Side-chain changes in a nanobody designed against an MmcQ/YjbR family DNA-binding protein

The target was an MmcQ/YjbR family DNA-binding protein, with this sequence: MKNRKEVIDYCMTFKDVYEDYPFHDENWTIMRCKDNKKIFACIFLRGDDIWVNIKASPEWIDFWRNAWSSVIPAYHMNKNHWNSLILNGVIPEQDIKRMIAESYDLVKPKGKQKSKRVTENR

The starting nanobody, numbered sequentially along its chain, was: QVQLVESGGGLVQPGRSLRLSCAASGYTISTEIMAWYRQAPGKQRELVASILNPGITNYADSVKGRFTISRDNGKNTVYLQMNSLKPEDTAVYYCNVVYKNYWGQGTQVTVSS

This is the structural model for those sequences.
């Protein structure tokens, strides 16, 4: 996963999301949840690479920074809550998808949806 | 059906070691991020250790240098080696497939004189 279209296409697999272009320069594609209008991904070209800003939980933000050299404290966003992913081939596609999906999950409306422990062995 | 089964807990004295196992069935964990969480009575569940592969692991500060997470993909199993145990390590320990909401029932670890 290296280009804007591939990232947008993956983001669009989530429910109730849309593209937004608030900066009029077309370089910044902002992926938002429809219900609360909150950002879960910012997609932009910087240098020769596509960058994606995503939200990460306090539990996982440093795990990802330590796992991949191309995962760094976010450009132009709160570094305590956001990472930048540099899509230069260093980060495996599966991990790019995991981090985007975590960001969506953190941002989407939560008042009625609660993760449940799944125990199938009884 | 997906099943995670933790084992290896028990009652031990401070300074001793335990090795926890989490065996998965009905789901292949070889490419997943695996984690150990713990929960003491009256406290929120906390992340203890996580592993993507042998070179990519992370630990809570309270357990660094004492605990080691590892995996055996051939046995579809994750381990937590717990050395130099302290009373504050007393908790129910759960394994988890990160981002998949698959959890075990937990295994009790009690560290007491």
């Amino acid at each position: 996963m290296k280009n804007r279209k591939e990232v947008i296409d993956y983001c669009m697999t989530f429910k109730d999301v849309y593209e937004d272009y608030p900066f009029h320069d077309e370089n910044w594609t902002i992926m938002r949840c429809k219900d609360n209008k909150k950002i879960f991904a910012c997609i932009f070209l910087r240098g020769d690479d596509i960058w994606v800003n995503i939200k990460a939980s306090p539990e996982w933000i440093d795990f990802w920074r330590n796992a991949w050299s191309s995962v760094i404290p976010a450009y132009h966003m709160n570094k305590n809550h956001w990472n930048s992913l540099i899509l230069n081939g260093v980060i495996p596609e599966q991990d790019i998808k995991r981090m985007i999906a975590e960001s969506y999950d953190l941002v989407k409306p939560k008042g009625k949806q609660k993760s449940k422990r799944v125990t199938e062995n009884r | 059906q997906v099943q995670l089964v933790e084992s290896g807990g028990g009652l031990v004295q401070p300074g001793r070691s335990l090795r926890l196992s989490c065996a998965a069935s009905g789901y292949t964990i070889s490419t997943e991020i695996m984690a150990w969480y713990r929960q003491a009575p009256g406290k929120q569940r906390e992340l203890v250790a996580s592993i993507l592969n042998p070179g990519i692991t992370n630990y809570a500060d309270s357990v660094k240098g004492r605990f080691t997470i590892s995996r055996d993909n051939g046995k579809n199993t994750v381990y937590l080696q717990m050395n130099s145990l302290k009373p504050e390590d007393t908790a129910v320990y759960y394994c988890n497939v990160v981002y998949k909401n698959y959890w075990g029932q937990g295994t009790q670890v009690t560290v007491s004189s």

All structures and changes in binding described here were predicted, not measured.

The first mutant, Tyr99Lys in CDR3, was predicted to fall far short of the starting design, which remained the template. The tyrosine had hydrogen-bonded to the target's Trp64 and Glu102 and rested against both, as well as Arg98. With lysine, no reliable bound structure emerged. A lysine might pair with the glutamate, but it probably made a poor substitute for a broad ring, and it brought positive charge toward the target's arginine.

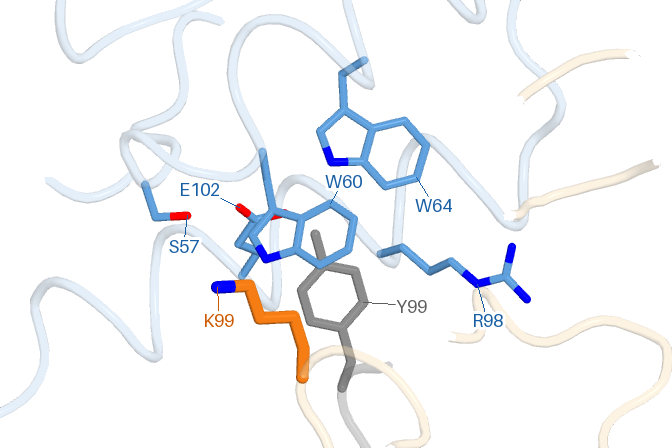
Tyr99Lys near target Trp60, Trp64, Arg98 and Glu102, with the old side chain gray, the new one orange and target residues blue. The close-ups each come from a single predicted structure, whose polar contacts are dashed; the text follows the consensus of the predictions, so the two can differ.

Against the template, Leu52Pro in CDR2 with Val98Lys and Tyr99Leu in CDR3 was predicted to leave a much poorer binder. The complex could not be modelled with confidence. Binder Leu52 had only grazed the target, Val98 had sat against target Trp60, and Tyr99 had supplied hydrogen bonds. Proline restricts a backbone and lysine is costly to bury, but the three effects could not be separated.

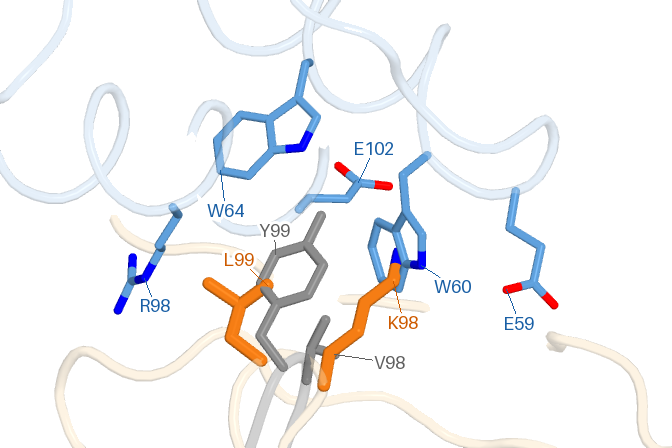
Tyr99Leu and Val98Lys laid onto the earlier pose, near target Trp60, Trp64, Arg98 and Glu102.

With Val98Phe alone, the predicted grip tightened, and this mutant became the template. Valine had reached only the target's Trp60, whereas phenylalanine also met its Trp64, Arg98 and Glu102. The ring seemed to fill space that the small side chain had left open between the tryptophans and the charged residues. The nanobody shifted, and its Tyr99 gave up target Trp64 and came to lie against Asp105.

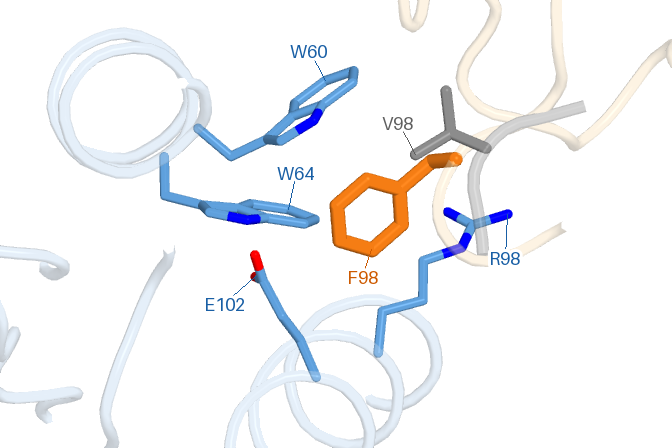
Val98Phe with target Trp60, Trp64, Arg98 and Glu102.

In silico, Asn58Arg in CDR2 lowered affinity sharply and was dropped. Arginine lay against the target's Phe63, as asparagine had, without finding a new partner. Meanwhile the nanobody moved, separating its Ser50 from target Phe63 and its Ile56 from target Trp68. On this template, accommodating the longer side chain apparently cost neighbouring contacts.

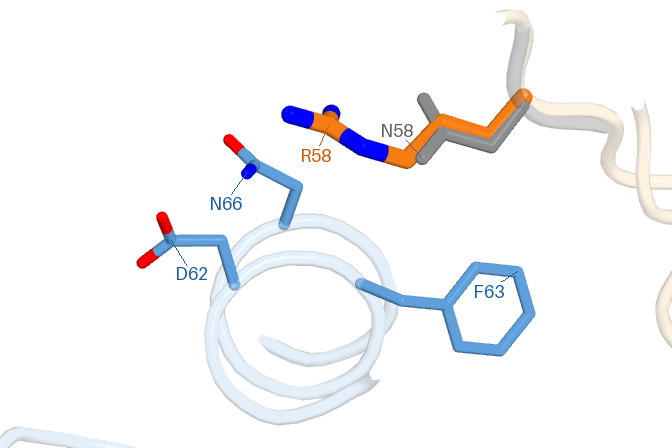
Asn58Arg near target Asp62, Phe63 and Asn66, with the old binder laid onto the new pose.

The modelled complex with Leu52Ala was likely much looser than with the template. Leucine had lightly brushed the target's Phe63, Trp68, Asp95 and Arg98, and alanine kept only a faint touch on Phe63. In the altered pose, binder Ile56 lost target Phe63, although framework Tyr37 gained a hydrogen bond to target Trp60. The leucine's bulk may have helped seat CDR2 more than its light contacts suggested.

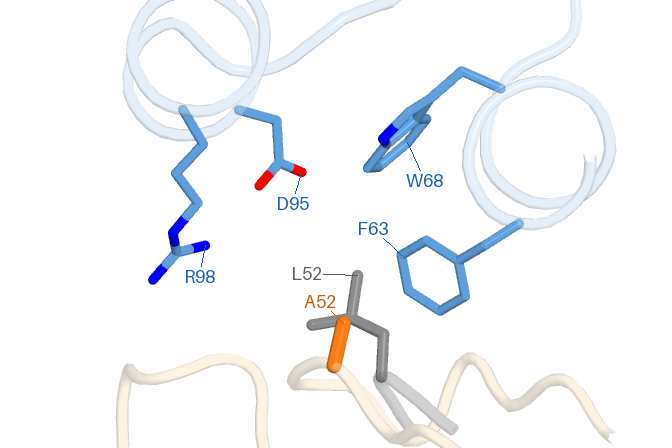
Leu52Ala with target Phe63, Trp68, Asp95 and Arg98.

Ile33Asn, in CDR1, was also predicted to underperform the template badly. Isoleucine had nestled among the target's Trp60, Phe63, Trp64 and Arg98, and the asparagine mutant had no dependable docking position. An amide among three aromatic rings would give up its hydrogen bonds to water with few replacements available, which probably explained the loss.

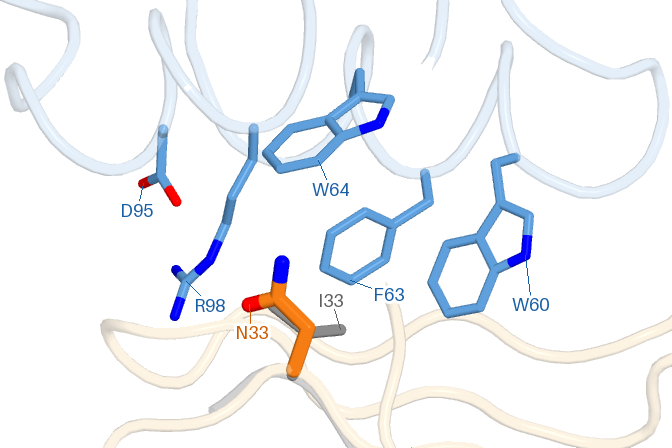
Ile33Asn laid onto the earlier pose, among target Trp60, Phe63, Trp64 and Arg98.

Phe98Tyr was predicted to leave binding about the same, so the template kept phenylalanine. Tyrosine preserved the packing against target Trp60, Trp64, Arg98 and Glu102 and added a hydrogen bond to that glutamate. The new bond may only have repaid the cost of taking the polar groups out of water, leaving the shared ring as the useful feature.

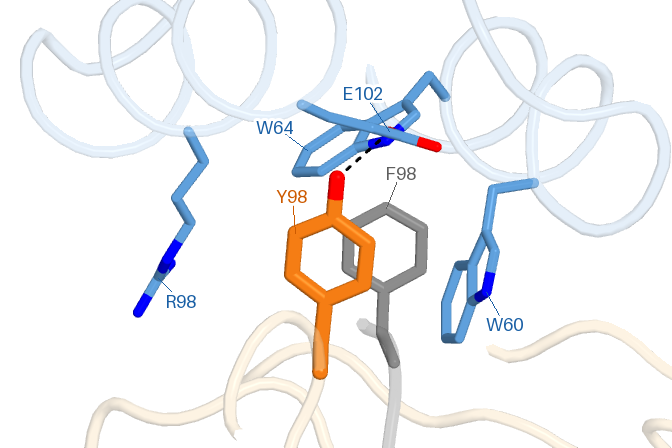
Phe98Tyr with target Trp60, Trp64, Arg98 and Glu102.

The computed grip of the Tyr99Leu mutant was tighter, and the change was carried forward. By this stage the tyrosine was hydrogen-bonding to the backbone of target Ala101 and lying against Ala101, Glu102 and Asp105. Leucine traded the bond and the Asp105 contact for packing on target Arg98, while the nanobody resettled and its Tyr37 bonded to target Trp60. With binder Phe98 next door, a compact hydrophobic residue seemed to fit this helix better. Its earlier appearance in a triple mutant had said little about its own merit.

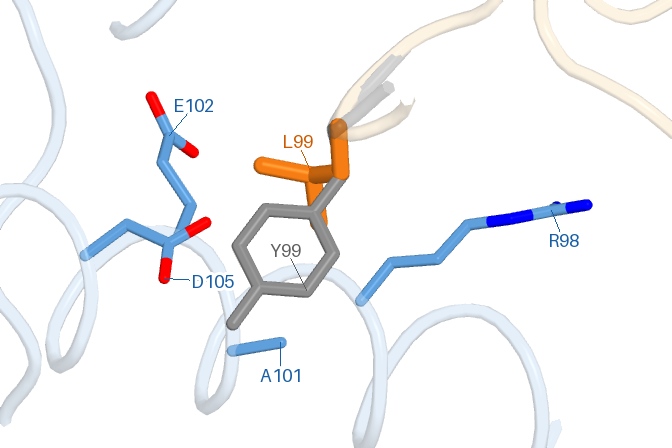
Tyr99Leu near target Arg98, Ala101, Glu102 and Asp105, with the old binder laid onto the new pose.

In silico, the combination of Thr31Gly in CDR1, Asn58Lys and Phe98Ala greatly reduced affinity and yielded no trustworthy complex. Binder Thr31 had made a backbone hydrogen bond to target Arg98, Asn58 had touched target Phe63, and Phe98 had reached across both tryptophans. Removing that ring was a plausible cause, though a more flexible CDR1 or the added charge could have contributed.

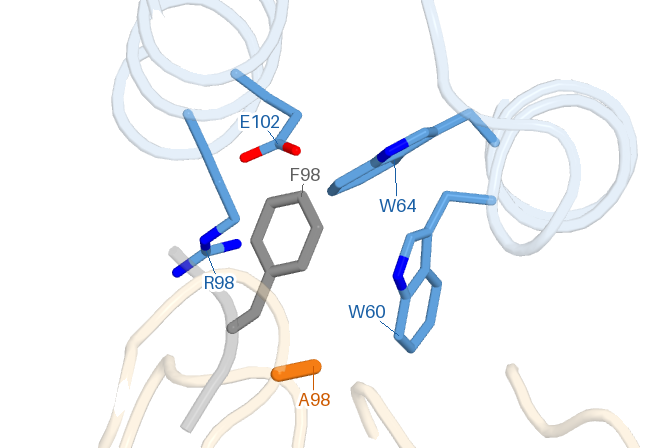
Phe98Ala with target Trp60, Trp64, Arg98 and Glu102.

The complex bearing Leu99Glu was expected to be far looser than the template's. Leucine had covered the target's Arg98, Ala101 and Glu102, but with glutamate the model found no convincing placement. Despite the nearby arginine, an acid here would probably face repulsion from target Glu102 and Asp105. Since lysine had also fared badly, the site seemed to prefer an uncharged side chain.

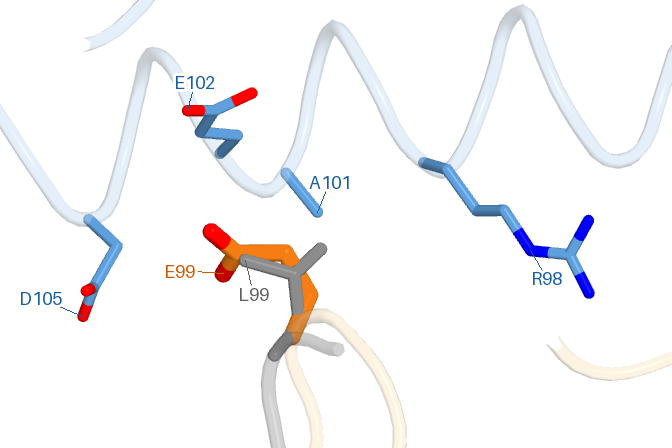
Leu99Glu with target Arg98, Ala101, Glu102 and Asp105.

Ile33Leu was predicted to outperform the template and replaced it. Leucine kept the target's Trp60, Phe63 and Trp64 but let go of Arg98. The pose adjusted so that binder Leu52 settled against target Trp68 and Asp95. In exchange, binder Tyr37 and the Leu47 backbone lost hydrogen bonds to target Trp60 and Glu59, respectively, and binder Ser50 left target Phe63. Moving the side chain's branch one carbon outward may have improved the fit enough to outweigh those losses.

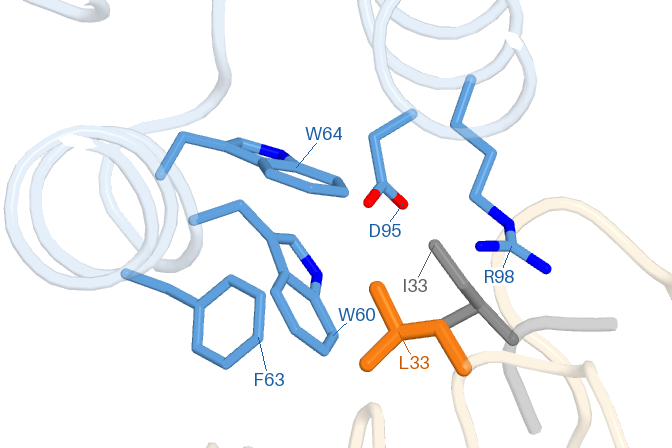
Ile33Leu with target Trp60, Phe63, Trp64 and Arg98.

Against the template, Asn53Ser in CDR2 left predicted binding essentially unchanged and was not kept. Neither residue made a lasting contact with the target, so exchanging one small polar side chain for another presumably had little to disturb.

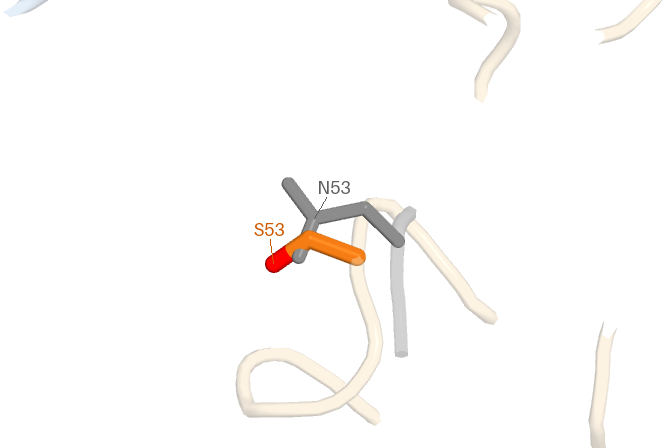
Asn53Ser, with no target residue close enough to be drawn.

The modelled grip loosened drastically with Ala35Arg, at the end of CDR1. The alanine's methyl group had sat against target Trp60, and the arginine mutant could not be docked with any certainty. Arginine can stack on tryptophan when it has space, but this spot probably had room for only a small residue.

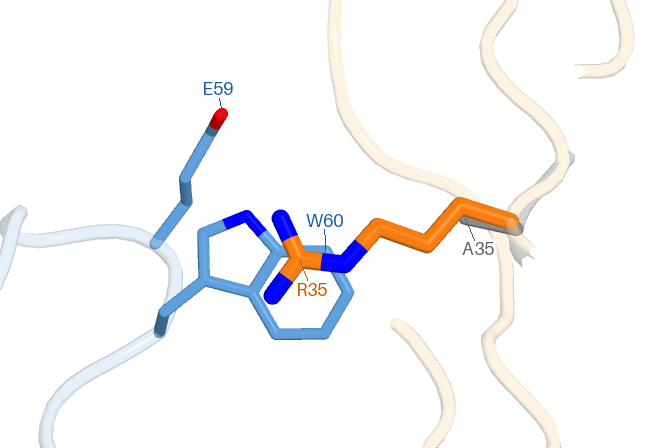
Ala35Arg laid onto the earlier pose, beside target Glu59 and Trp60.

In silico, Thr28Ser in CDR1, Ala35Ser and Asn58Arg together raised affinity, and all three entered the template. Binder position 28 stayed clear of the target, and Ser35 only skimmed target Trp60. Binder Arg58 kept target Phe63, added packing on Trp60 and hydrogen-bonded to the backbone of Glu59. Elsewhere, binder Thr31 and Tyr37 gained hydrogen bonds to target Gln94 and Glu59, respectively, while binder Leu47 lost target Trp60. Arginine had been harmful on an earlier template, so its surroundings seemed to matter, but no single change could be credited with this gain.

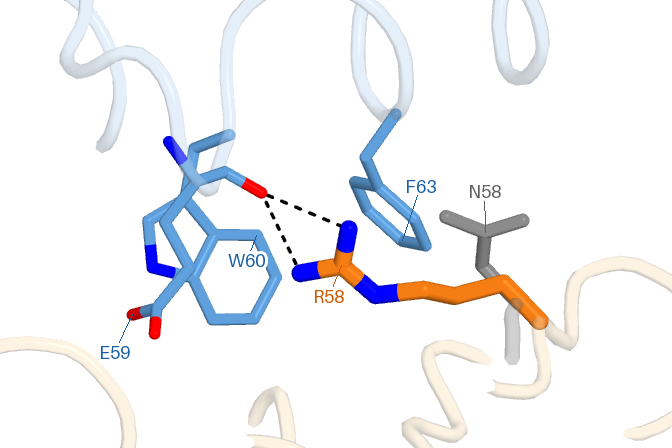
Asn58Arg with target Glu59, Trp60 and Phe63.

With Leu52Thr, the predicted complex was much looser than the template's, and its arrangement was uncertain. The leucine had been resting on target Trp68 and Asp95. Threonine is shorter and more polar, and, like alanine before it, probably could not supply the same hydrophobic reach.

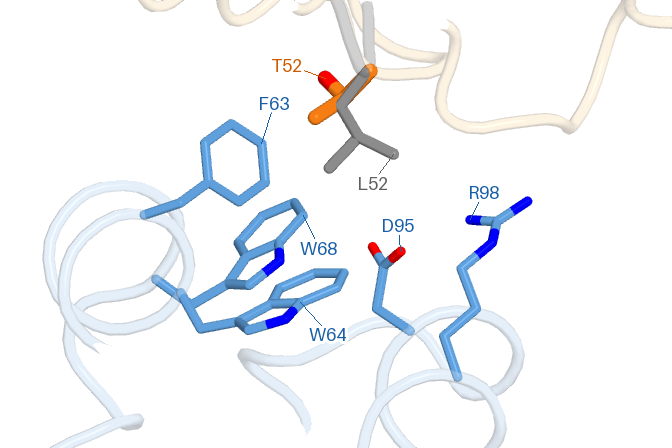
Leu52Thr laid onto the earlier pose, near target Phe63, Trp68, Asp95 and Arg98.

The mutant combining Leu33Ile, Ser50Lys in CDR2 and Arg58His was predicted to trail the template by a wide margin. Binder Ile33 regained target Arg98 but lost Phe63. Binder His58 held only target Phe63, while Lys50 took over the arginine's contacts, bonding to the Glu59 backbone and lying against Trp60 and Phe63. Binder Leu47 also left target Glu59. Supplying similar contacts from another position did not appear sufficient, although they did not reveal which change cost most.

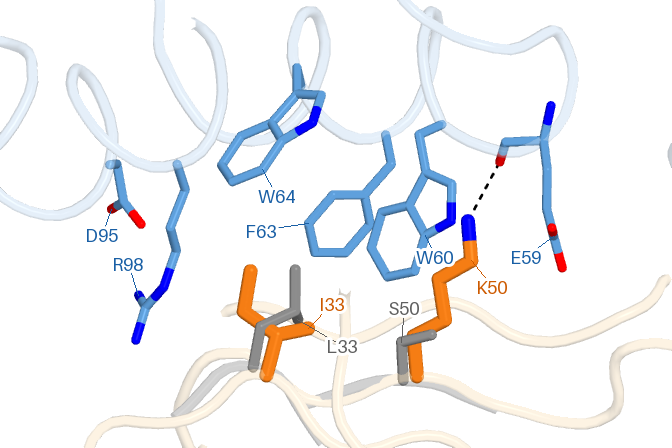
Leu33Ile and Ser50Lys near target Glu59, Trp60, Phe63, Trp64 and Arg98.

Against the template, Leu33Val with Leu52Lys and Phe98Met was predicted to give a far weaker binder, with no credible bound pose. The three original residues had between them covered the target's Trp60, Phe63, Trp64 and Trp68. Shortening one, charging another and removing the ring from the third probably eroded that packing, in unknown proportions.

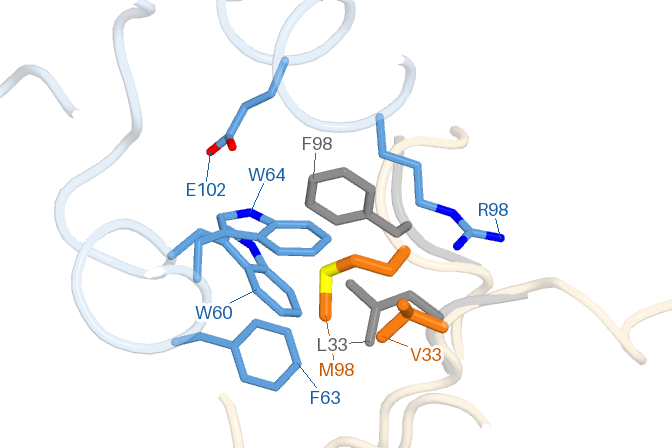
Phe98Met and Leu33Val laid onto the earlier pose, near target Trp60, Phe63, Trp64 and Arg98.

The computed grip of the Leu33Met mutant was much looser. Methionine touched the same target residues as leucine, Trp60, Phe63 and Trp64, but the nanobody shifted. Its Glu32 lost a salt bridge to target Arg98, and its Leu47 moved from target Glu59 to Trp60. Hydrophobicity alone seemed insufficient here, perhaps because the longer, unbranched chain seated CDR1 differently.

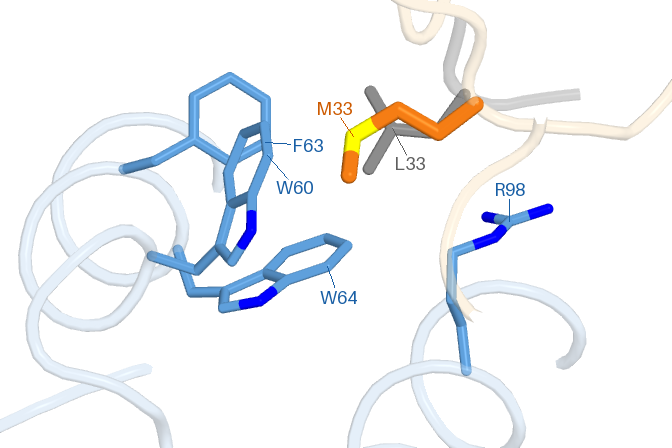
Leu33Met with target Trp60, Phe63, Trp64 and Arg98.

In silico, Phe98Leu lowered affinity steeply. Leucine retained the target's Trp60 and Arg98 but lost Trp64 and Glu102. Binder Leu52 moved from target Trp68 to Trp64, Leu47 left target Glu59, and Leu99 picked up target Asp105. As with the original valine, an aliphatic side chain apparently could not span what an aromatic ring did.

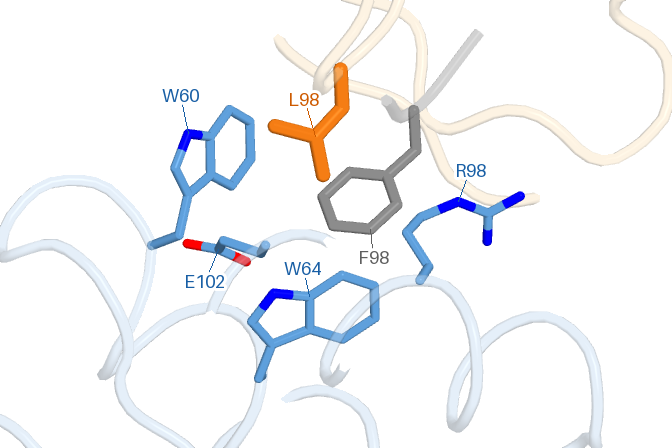
Phe98Leu with target Trp60, Trp64, Arg98 and Glu102.

The best design overall carried Thr28Ser, Ile33Leu, Ala35Ser, Asn58Arg, Val98Phe and Tyr99Leu. It was predicted to bind far better than the starting nanobody, with a confidently modelled interface, and its sequence was: QVQLVESGGGLVQPGRSLRLSCAASGYSISTELMSWYRQAPGKQRELVASILNPGITRYADSVKGRFTISRDNGKNTVYLQMNSLKPEDTAVYYCNVFLKNYWGQGTQVTVSS

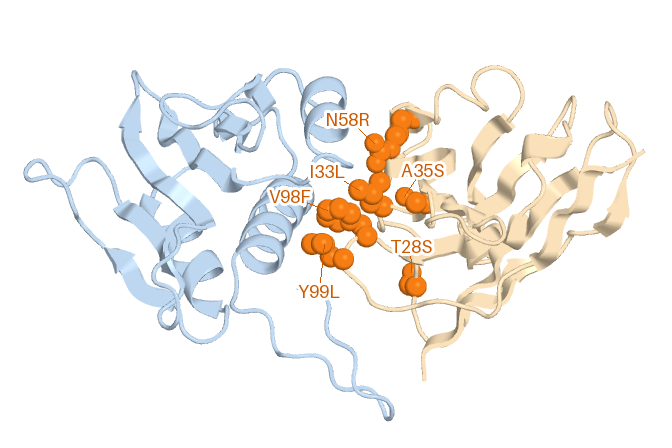
The final complex, with the target pale blue, the binder pale orange and side chains that differ from the start as orange spheres.

The predictions favored closely fitted hydrophobic side chains over the target's Trp60, Phe63, Trp64 and Trp68. That meant an aromatic ring at binder position 98, either phenylalanine or tyrosine, and leucine at 33, where isoleucine was second best. Leucine at 52 and isoleucine at 56 covered target Trp68, and leucine at 99 suited the helix bearing target Ala101 and Glu102.

Around that core, the favored design placed polar partners. Binder Glu32 and the Thr31 backbone held target Arg98, Thr31 also bonded to target Gln94, and Tyr37 and Arg58 bonded to target Glu59. The arginine was favored only in the later setting, together with serines at 28 and 35.

The predictions argued against charge at binder position 99, a polar or longer unbranched residue at 33, a smaller residue at 52, a bulky charged one at 35, and losing the ring at 98. An extra hydrogen bond did not guarantee a predicted gain, and the shape of the side chains facing the target's aromatic residues appeared to matter more.